# Antibody design against a HEPN domain protein from Desulfurococcaceae

Target HEPN domain protein: MSMEYVDLLRSRAKRYLESALNNLLSNRFDVAIVEAEIASQLALKALIAKIGFEPPRTHMVRQLFSFIIDNRLLPENMLNIIRNYVKKNREKLIILERARIVGQYGASDVDRDEAEIAVNTAREVLGVVEKLWEMVV

Starting antibody Fv, numbered sequentially along each chain: VH: EVQLVESGGGLVQPGKSLKLSCEASGFTFSKSFMHWVRQAPGRGLESVAYISDDGYNKKYADAVKGRFTVSRDNAKNLLFLQMNILKSEDTAMYYCARSHRARLYWGQGTMVTVSS VL: DIQMTQSPSSLPASLGDRVTINCQASQDVGDFLNWYQQKPGKAPKLLIYYASSLEDGVPSRFSGSGSGRDSSFTISSLESEDIGSYYCQQSDSLLFTFGPGTKLEIK

Co-folded model of the target and the binder:
């Protein structure tokens, strides 16, 4: 995977997060949570590609984290950043993973609290990716 | 080899502005996170600002928030620090630092003196 | 921000001495901790990264140890060229922060 494509995925992740924040502020909660999930997915896939591996297809955010951990794609100290984040934030990550389906196909409206959790969790995921991005070659 | 050359320091009066520059060479500037770190005379090191490789993320020390702005021009390999509303406590040597794998590599600094 | 402390603040020592500088972080930083030397009138220079890894070109008399909140830096046999100030720095979270420094002097 080319570094140009890796950079494109990263840039798209950031643009989706910006759009999610704007939609959250505009009370478009269903769109906001979909964009938050997409941002998180793209950020993690960009990181996996930067490390030099093919990102898994159609995987939830925790599965993308587990791919990095289980295949030992990073040095142990960097893997511990991911392990600690995932352990502390399991429930928020589950909400984020569901967000795309809930926002597109859910039978009920998305409320502000759910949208805030999803968008803020996406911001945190991009933060973890940004930290690791600086640390990897 | 990696080089960082700061410029733009000098003597300024309180309340005035100054813009520092840092010219980088010997590494891929557009892929490096960059920092400004200062050291008041006879004092320790204090981080001032950080900017990510693509310029998207920035952070500032509390003492300079709202007064200082970090920026970069990746096409020209330049890092900047715009310093507004300068105070006497901003008097320091200002270092440009490249971050590589969370390790800082330093320029030689440019001196800023804020005095009446 | 993660606050860093160092002890001692000043360390007079004799040539050939083993010297140790301690560093504490306000929270667990794992092994994301670096040590810098600053000789008088010069920019800081990286010596140790990831708590215990020696930067290329740095003499083997320098070493680091520790993790979490507590780390230490050691010079096994002090040489005259080691005069200067030493700073620990956490690299776990942005904005990076430094200890207040330790001034090493030959007595």
């Amino acid at each position: 995977m080319s570094m140009e494509y890796v950079d494109l995925l990263r840039s798209r992740a950031k643009r989706y997060l910006e759009s999610a924040l704007n939609n959250l502020l505009s009370n478009r909660f269903d769109v906001a949570i979909v964009e938050a999930e997409i941002a998180s997915q793209l950020a993690l896939k960009a990181l996996i590609a930067k490390i030099g591996f093919e990102p898994p297809r159609t995987h939830m955010v925790r599965q993308l984290f587990s791919f990095i951990i289980d295949n030992r794609l990073l040095p142990e100290n960097m893997l511990n950043i991911i392990r600690n984040y995932v352990k502390k934030n399991r429930e928020k990550l589950i909400i984020l993973e569901r967000a795309r389906i809930v926002g597109q196909y859910g039978a009920s409206d998305v409320d502000r609290d759910e949208a805030e959790i999803a968008v803020n969790t996406a911001r945190e995921v991009l933060g973890v990716v940004e930290k690791l991005w600086e640390m990897v070659v | 080899e990696v080089q960082l050359v700061e410029s733009g320091g000098g003597l300024v009066q309180p309340g005035k502005s100054l813009k520092l520059s840092c010219e980088a060479s010997g590494f891929t500037f557009s892929k490096s996170f960059m920092h400004w770190v200062r050291q008041a005379p006879g004092r320790g090191l204090e981080s001032v600002a950080y900017i990510s490789d693509d310029g998207y993320n920035k952070k500032y020390a509390d003492a300079v928030k709202g007064r200082f702005t970090v920026s970069r021009d990746n096409a020209k390999n330049l890092l900047f620090l715009q310093m507004n509303i300068l105070k006497s406590e901003d008097t320091a040597m200002y270092y440009c630092a490249r971050s590589h794998r969370a390790r800082l590599y330093w320029g030689q600094g440019t001196m800023v003196t804020v005095s009446s | 921000d993660i606050q860093m402390t160092q002890s001692p603040s000043s360390l007079p020592a004799s040539l050939g001495d083993r010297v140790t500088i301690n560093c504490q972080a306000s929270q667990d930083v794992g092994d994301f901790l670096n040590w810098y030397q600053q000789k008088p009138g010069k920019a800081p220079k990286l010596l140790i990264y990831y708590a215990s890894s020696l930067e290329d070109g740095v003499p083997s008399r320098f070493s680091g140890s520790g993790s979490g909140r507590d780390s230490s830096f050691t010079i096994s046999s002090l040489e005259s060229e080691d005069i200067g100030s030493y700073y620990c720095q956490q690299s776990d979270s942005l904005l990076f922060t430094f200890g207040p420094g330790t001034k090493l002097e030959i007595k």

All structures and binding effects described here were predicted by computation, and none was measured experimentally.

## The heavy-chain loops around target E130 and E134

Mutant 1 combined heavy-chain F33S and D53R with light-chain Y50R and S91N, for a large predicted loss. It could not be placed reliably on the target. Heavy-chain F33 had rested against target E130 and E134, and heavy-chain D53 had formed a salt bridge with target R10, so removing the ring or reversing the charge may have hurt.

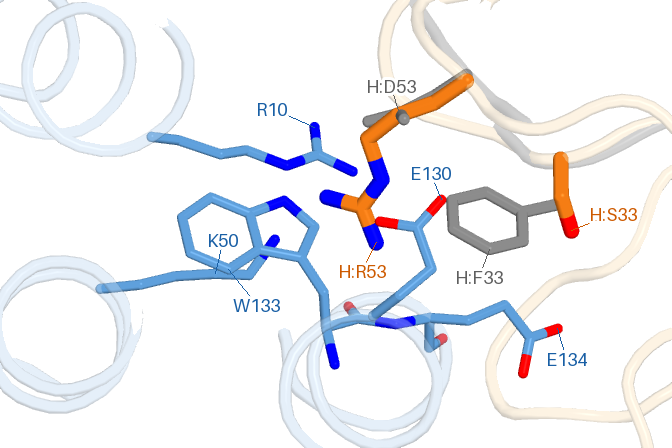
Heavy-chain D53R and F33S overlaid on the earlier pose, with old side chains gray, new ones orange and target residues, including R10, E130 and E134, blue. The close-ups each come from a single predicted structure, whose polar contacts are dashed; the text goes by what most predictions agree on, which may be fewer bonds.

Mutant 2, with heavy-chain F33N and Y50S and light-chain Y50R and D92S, also came out far behind in the prediction. Its binding position was uncertain too. It shared the missing heavy-chain F33 ring and light-chain Y50R with mutant 1, making both suspects.

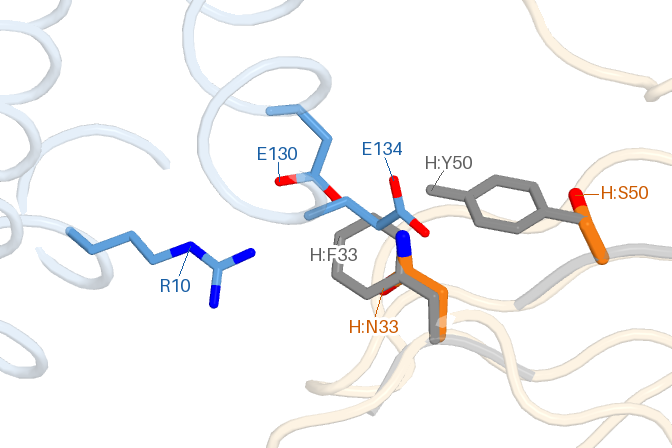
Heavy-chain F33N and Y50S overlaid on the earlier pose, near target R10, E130 and E134.

Heavy-chain Y56W and S99A made the modelled interaction much stronger in mutant 3. The tyrosine had lain against target K14, and the larger tryptophan reached E18 as well. Alanine gave up a hydrogen bond to target E134, but the backbones of heavy-chain H100 and R101 bonded to it instead. Either replacement could have helped, and this mutant became the template for further changes.

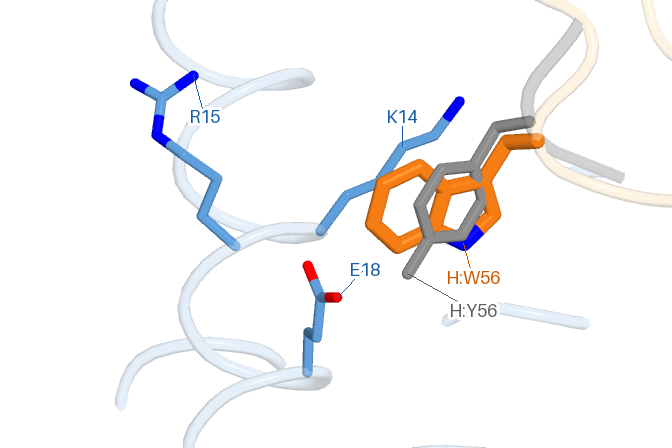
Heavy-chain Y56W beside target K14, R15 and E18.

Mutant 4, heavy-chain A102S, was predicted to be beneficial and became the template. Serine kept the backbone hydrogen bond to target E134 and added one through its hydroxyl, a good partner for a carboxylate. Heavy-chain F33 also gained contact with target W133. These gains apparently outweighed losing alanine's contact with target M135, the two recently gained backbone bonds, and heavy-chain N57's bond to target E130.

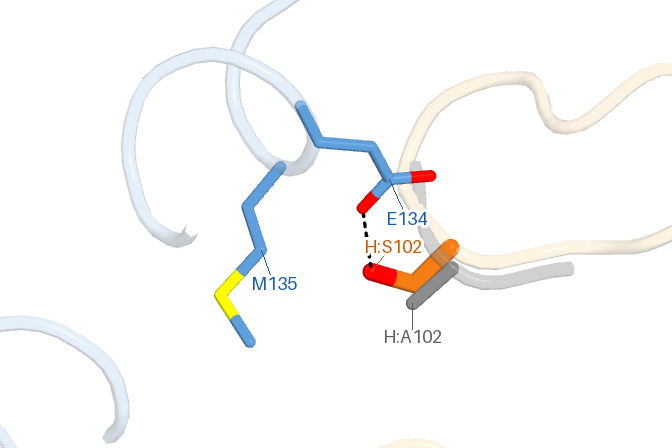
Heavy-chain A102S with target E134 and M135.

## Target R10, K14 and the C-terminal end

In mutant 5, heavy-chain D53N and R101G with light-chain F32M and Y50F were predicted to be strongly deleterious. No dependable complex emerged. Possible costs included the charge that had paired with target R10, the arginine against target M135, and the light-chain ring covering target N77, I81 and M135.

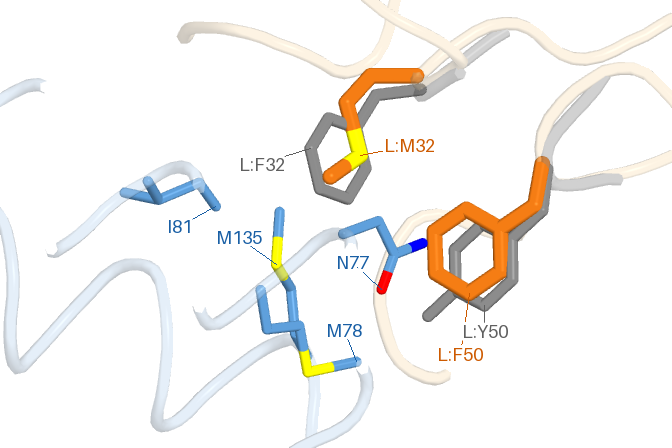
Light-chain F32M and Y50F overlaid on the earlier pose, near target N77, M78, I81 and M135.

Heavy-chain D54M alone produced a large predicted loss in mutant 6. Aspartate had formed salt bridges with target R10 and K14, whereas methionine only grazed R10. The bridge from heavy-chain K31 to target D7 also disappeared. Pairing with this basic patch seemed to matter more than relieving repulsion from nearby target E130.

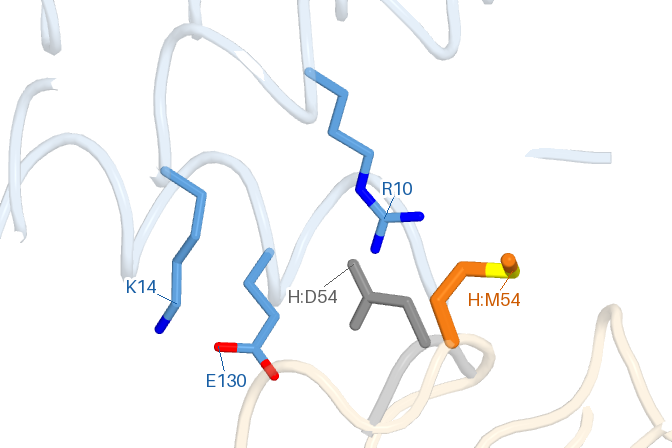
Heavy-chain D54M with target R10, K14 and E130.

Mutant 7 carried heavy-chain S32Y, N57S, H100Q and R101K, and came out ahead in the prediction. The tyrosine reached target V137, the new serine hydrogen-bonded to target E130, and the glutamine remained peripheral. Lysine kept arginine's backbone-to-backbone bond with target V137 while lying along M135, V136 and V137. Better coverage of this hydrophobic end may have contributed, and all four replacements entered the template.

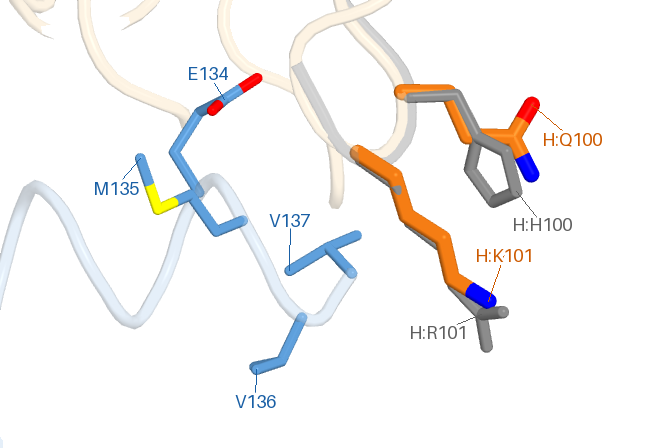
Heavy-chain R101K and H100Q beside target E134, M135, V136 and V137.

With heavy-chain W56F and A99T in mutant 8, the modelled interaction got much weaker. Tryptophan had spanned target K14, L17, L126 and E130 and hydrogen-bonded to E18. Phenylalanine, smaller and lacking the ring NH, only lay against target K14 and E18. That probably cost more than threonine's new bond to target E134 returned, although threonine itself could have hurt.

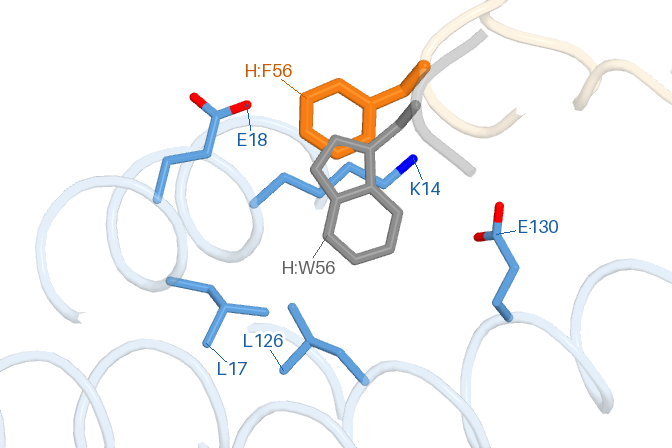
Heavy-chain W56F among target K14, L17, E18, L126 and E130.

## Both chains along the C-terminal helix and its flanks

Mutant 9, light-chain S93T, was predicted to be neutral and was not kept. Serine had made no stable contact, and threonine merely brushed target K131.

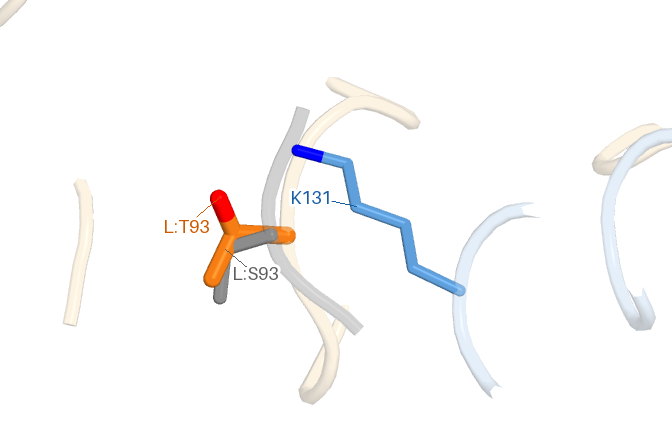
Light-chain S93T near target K131.

Mutant 10 restored two starting residues through heavy-chain Y32S and A99S, with little predicted change. Heavy-chain S99 regained its bond to target E134, while heavy-chain F33 took over contact with target V137 from heavy-chain Y32 and K101. Unless the effects cancelled, neither replacement mattered much, which pointed to tryptophan as the likelier source of mutant 3's gain. The template stayed.

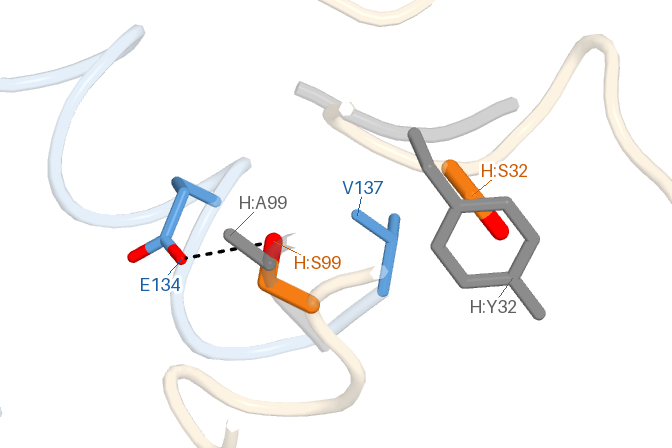
Heavy-chain A99S and Y32S with target E134 and V137.

Mutant 11 joined heavy-chain D54E to light-chain Y50L, D92I and F96Y, and fell far behind in the prediction. Glutamate kept the charge but lost the salt bridge to target K14, suggesting that length mattered too. Neighbouring heavy-chain W56 and S57 lost their hydrogen bonds. On the light chain, leucine made little contact, isoleucine gave up the salt bridge to target K131, and tyrosine gained a bond to target E134.

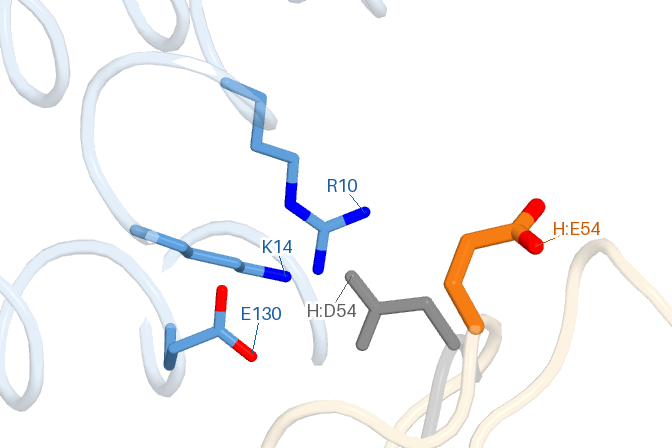
Heavy-chain D54E with target R10, K14 and E130.

Light-chain G30S, Y50W, S93T and L95Y gave mutant 12 a predicted gain, making it the template. Where tyrosine had only skimmed the surface, tryptophan settled against target P75 and M78, although light-chain F32 lost contact with M78. A broad ring suits these nonpolar residues and was the likeliest contributor, since the other three positions made no lasting contact.

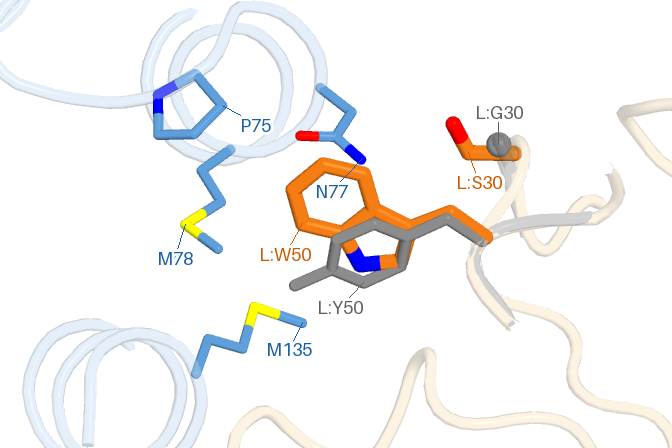
Light-chain Y50W and G30S with target P75, N77, M78 and M135.

Mutant 13, light-chain D92G, came out level in the prediction and was not adopted. The salt bridge and backbone bond to target K131 vanished, but heavy-chain S102 and the backbone of light-chain S91 bonded to that lysine, apparently compensating.

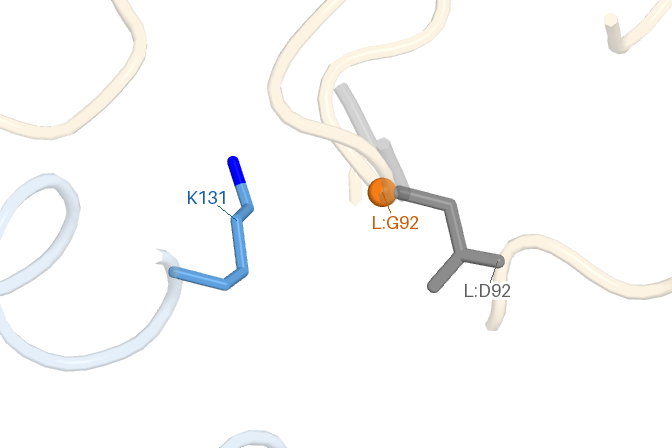
Light-chain D92G beside target K131.

## Packing from target E130 to V137

Heavy-chain F33M was predicted to be deleterious in mutant 14. Methionine kept the contact with target E134 but not E130. Heavy-chain W56 also lost contact with target L126 and E130, and heavy-chain S57 lost its hydrogen bond, so the rigid ring may have supported its neighbours' fit.

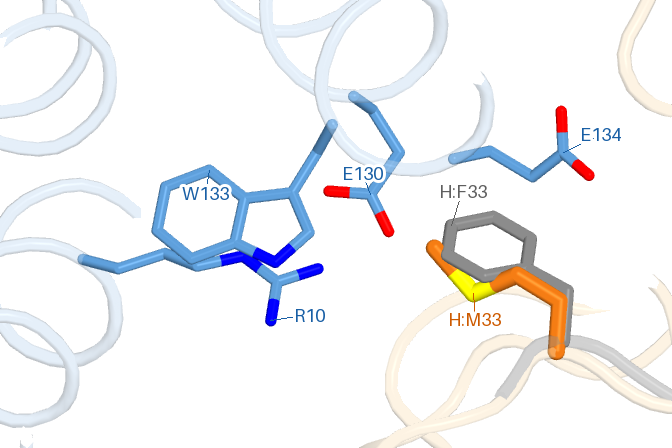
Heavy-chain F33M with target R10, E130, W133 and E134.

Mutant 15 combined heavy-chain K31R and Y32D with light-chain F32W and L94F, for a large predicted loss. Arginine gained a salt bridge to target D7, aspartate lost tyrosine's contact with target V137, and both enlarged light-chain residues kept the same partners. Heavy-chain W56 and K101 lost some packing, but the contacts did not single out a cause.

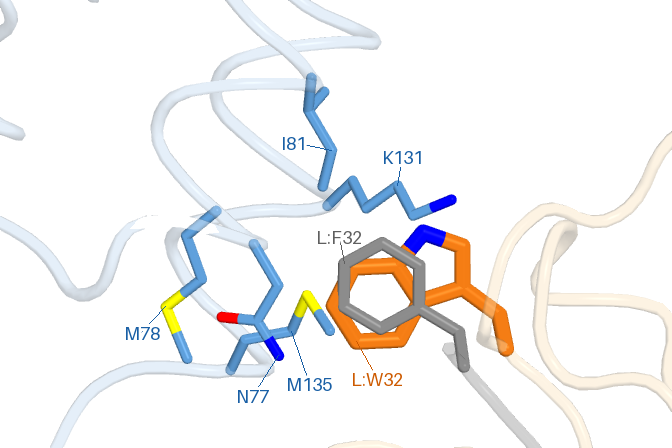
Light-chain F32W among target N77, M78, I81, K131 and M135.

Heavy-chain Q100W and light-chain L94N weakened the modelled interaction in mutant 16. Tryptophan stayed as peripheral as glutamine. Leucine had lain across target E130, K131 and E134, while asparagine retained only K131. The carbon stems of those charged residues probably suited a nonpolar partner better.

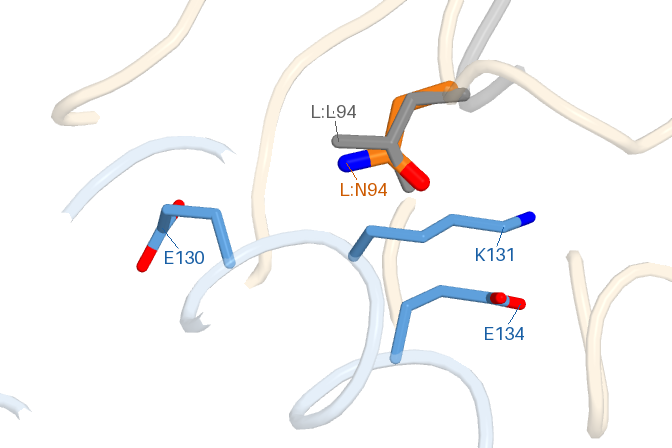
Light-chain L94N with target E130, K131 and E134.

## The whole interface

Mutant 12 was the best design, far ahead of the start in the prediction and with a confidently modelled interface. It carried heavy-chain S32Y, Y56W, N57S, S99A, H100Q, R101K and A102S, and light-chain G30S, Y50W, S93T and L95Y.

Final design: VH: EVQLVESGGGLVQPGKSLKLSCEASGFTFSKYFMHWVRQAPGRGLESVAYISDDGWSKKYADAVKGRFTVSRDNAKNLLFLQMNILKSEDTAMYYCARAQKSRLYWGQGTMVTVSS VL: DIQMTQSPSSLPASLGDRVTINCQASQDVSDFLNWYQQKPGKAPKLLIYWASSLEDGVPSRFSGSGSGRDSSFTISSLESEDIGSYYCQQSDTLYFTFGPGTKLEIK

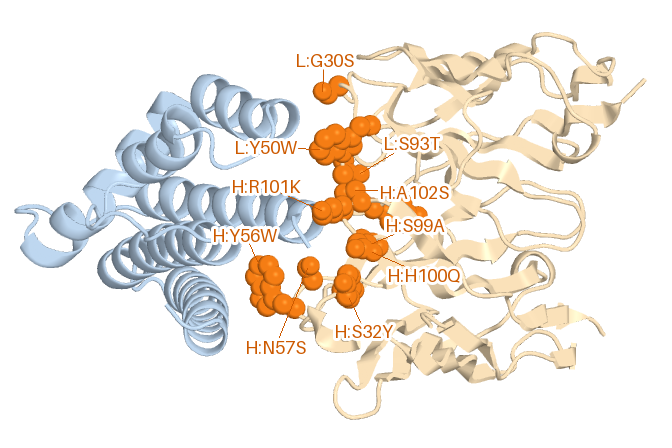
The final complex, with the target pale blue, the binder pale orange and side chains changed from the start as orange spheres.

The predictions most directly favored three heavy-chain features: aspartate at 54 for target R10 and K14, phenylalanine at 33 over target E130 and E134, and serine at 102 bonding to target E134.

Combined replacements less directly supported heavy-chain W56 as a broad ring with a hydrogen-bond donor, heavy-chain D53 as another acid for target R10, and heavy-chain S57 and K101 along the target's C-terminal stretch. On the light chain, they favored aromatic F32 and W50 near target M78 and I81, and nonpolar L94 across the helix.

Light-chain positions 92 and 93 tolerated the single replacements tried. The predictions argued against removing the heavy-chain F33 ring, neutralizing or lengthening heavy-chain D54, shrinking heavy-chain W56, and making light-chain L94 polar.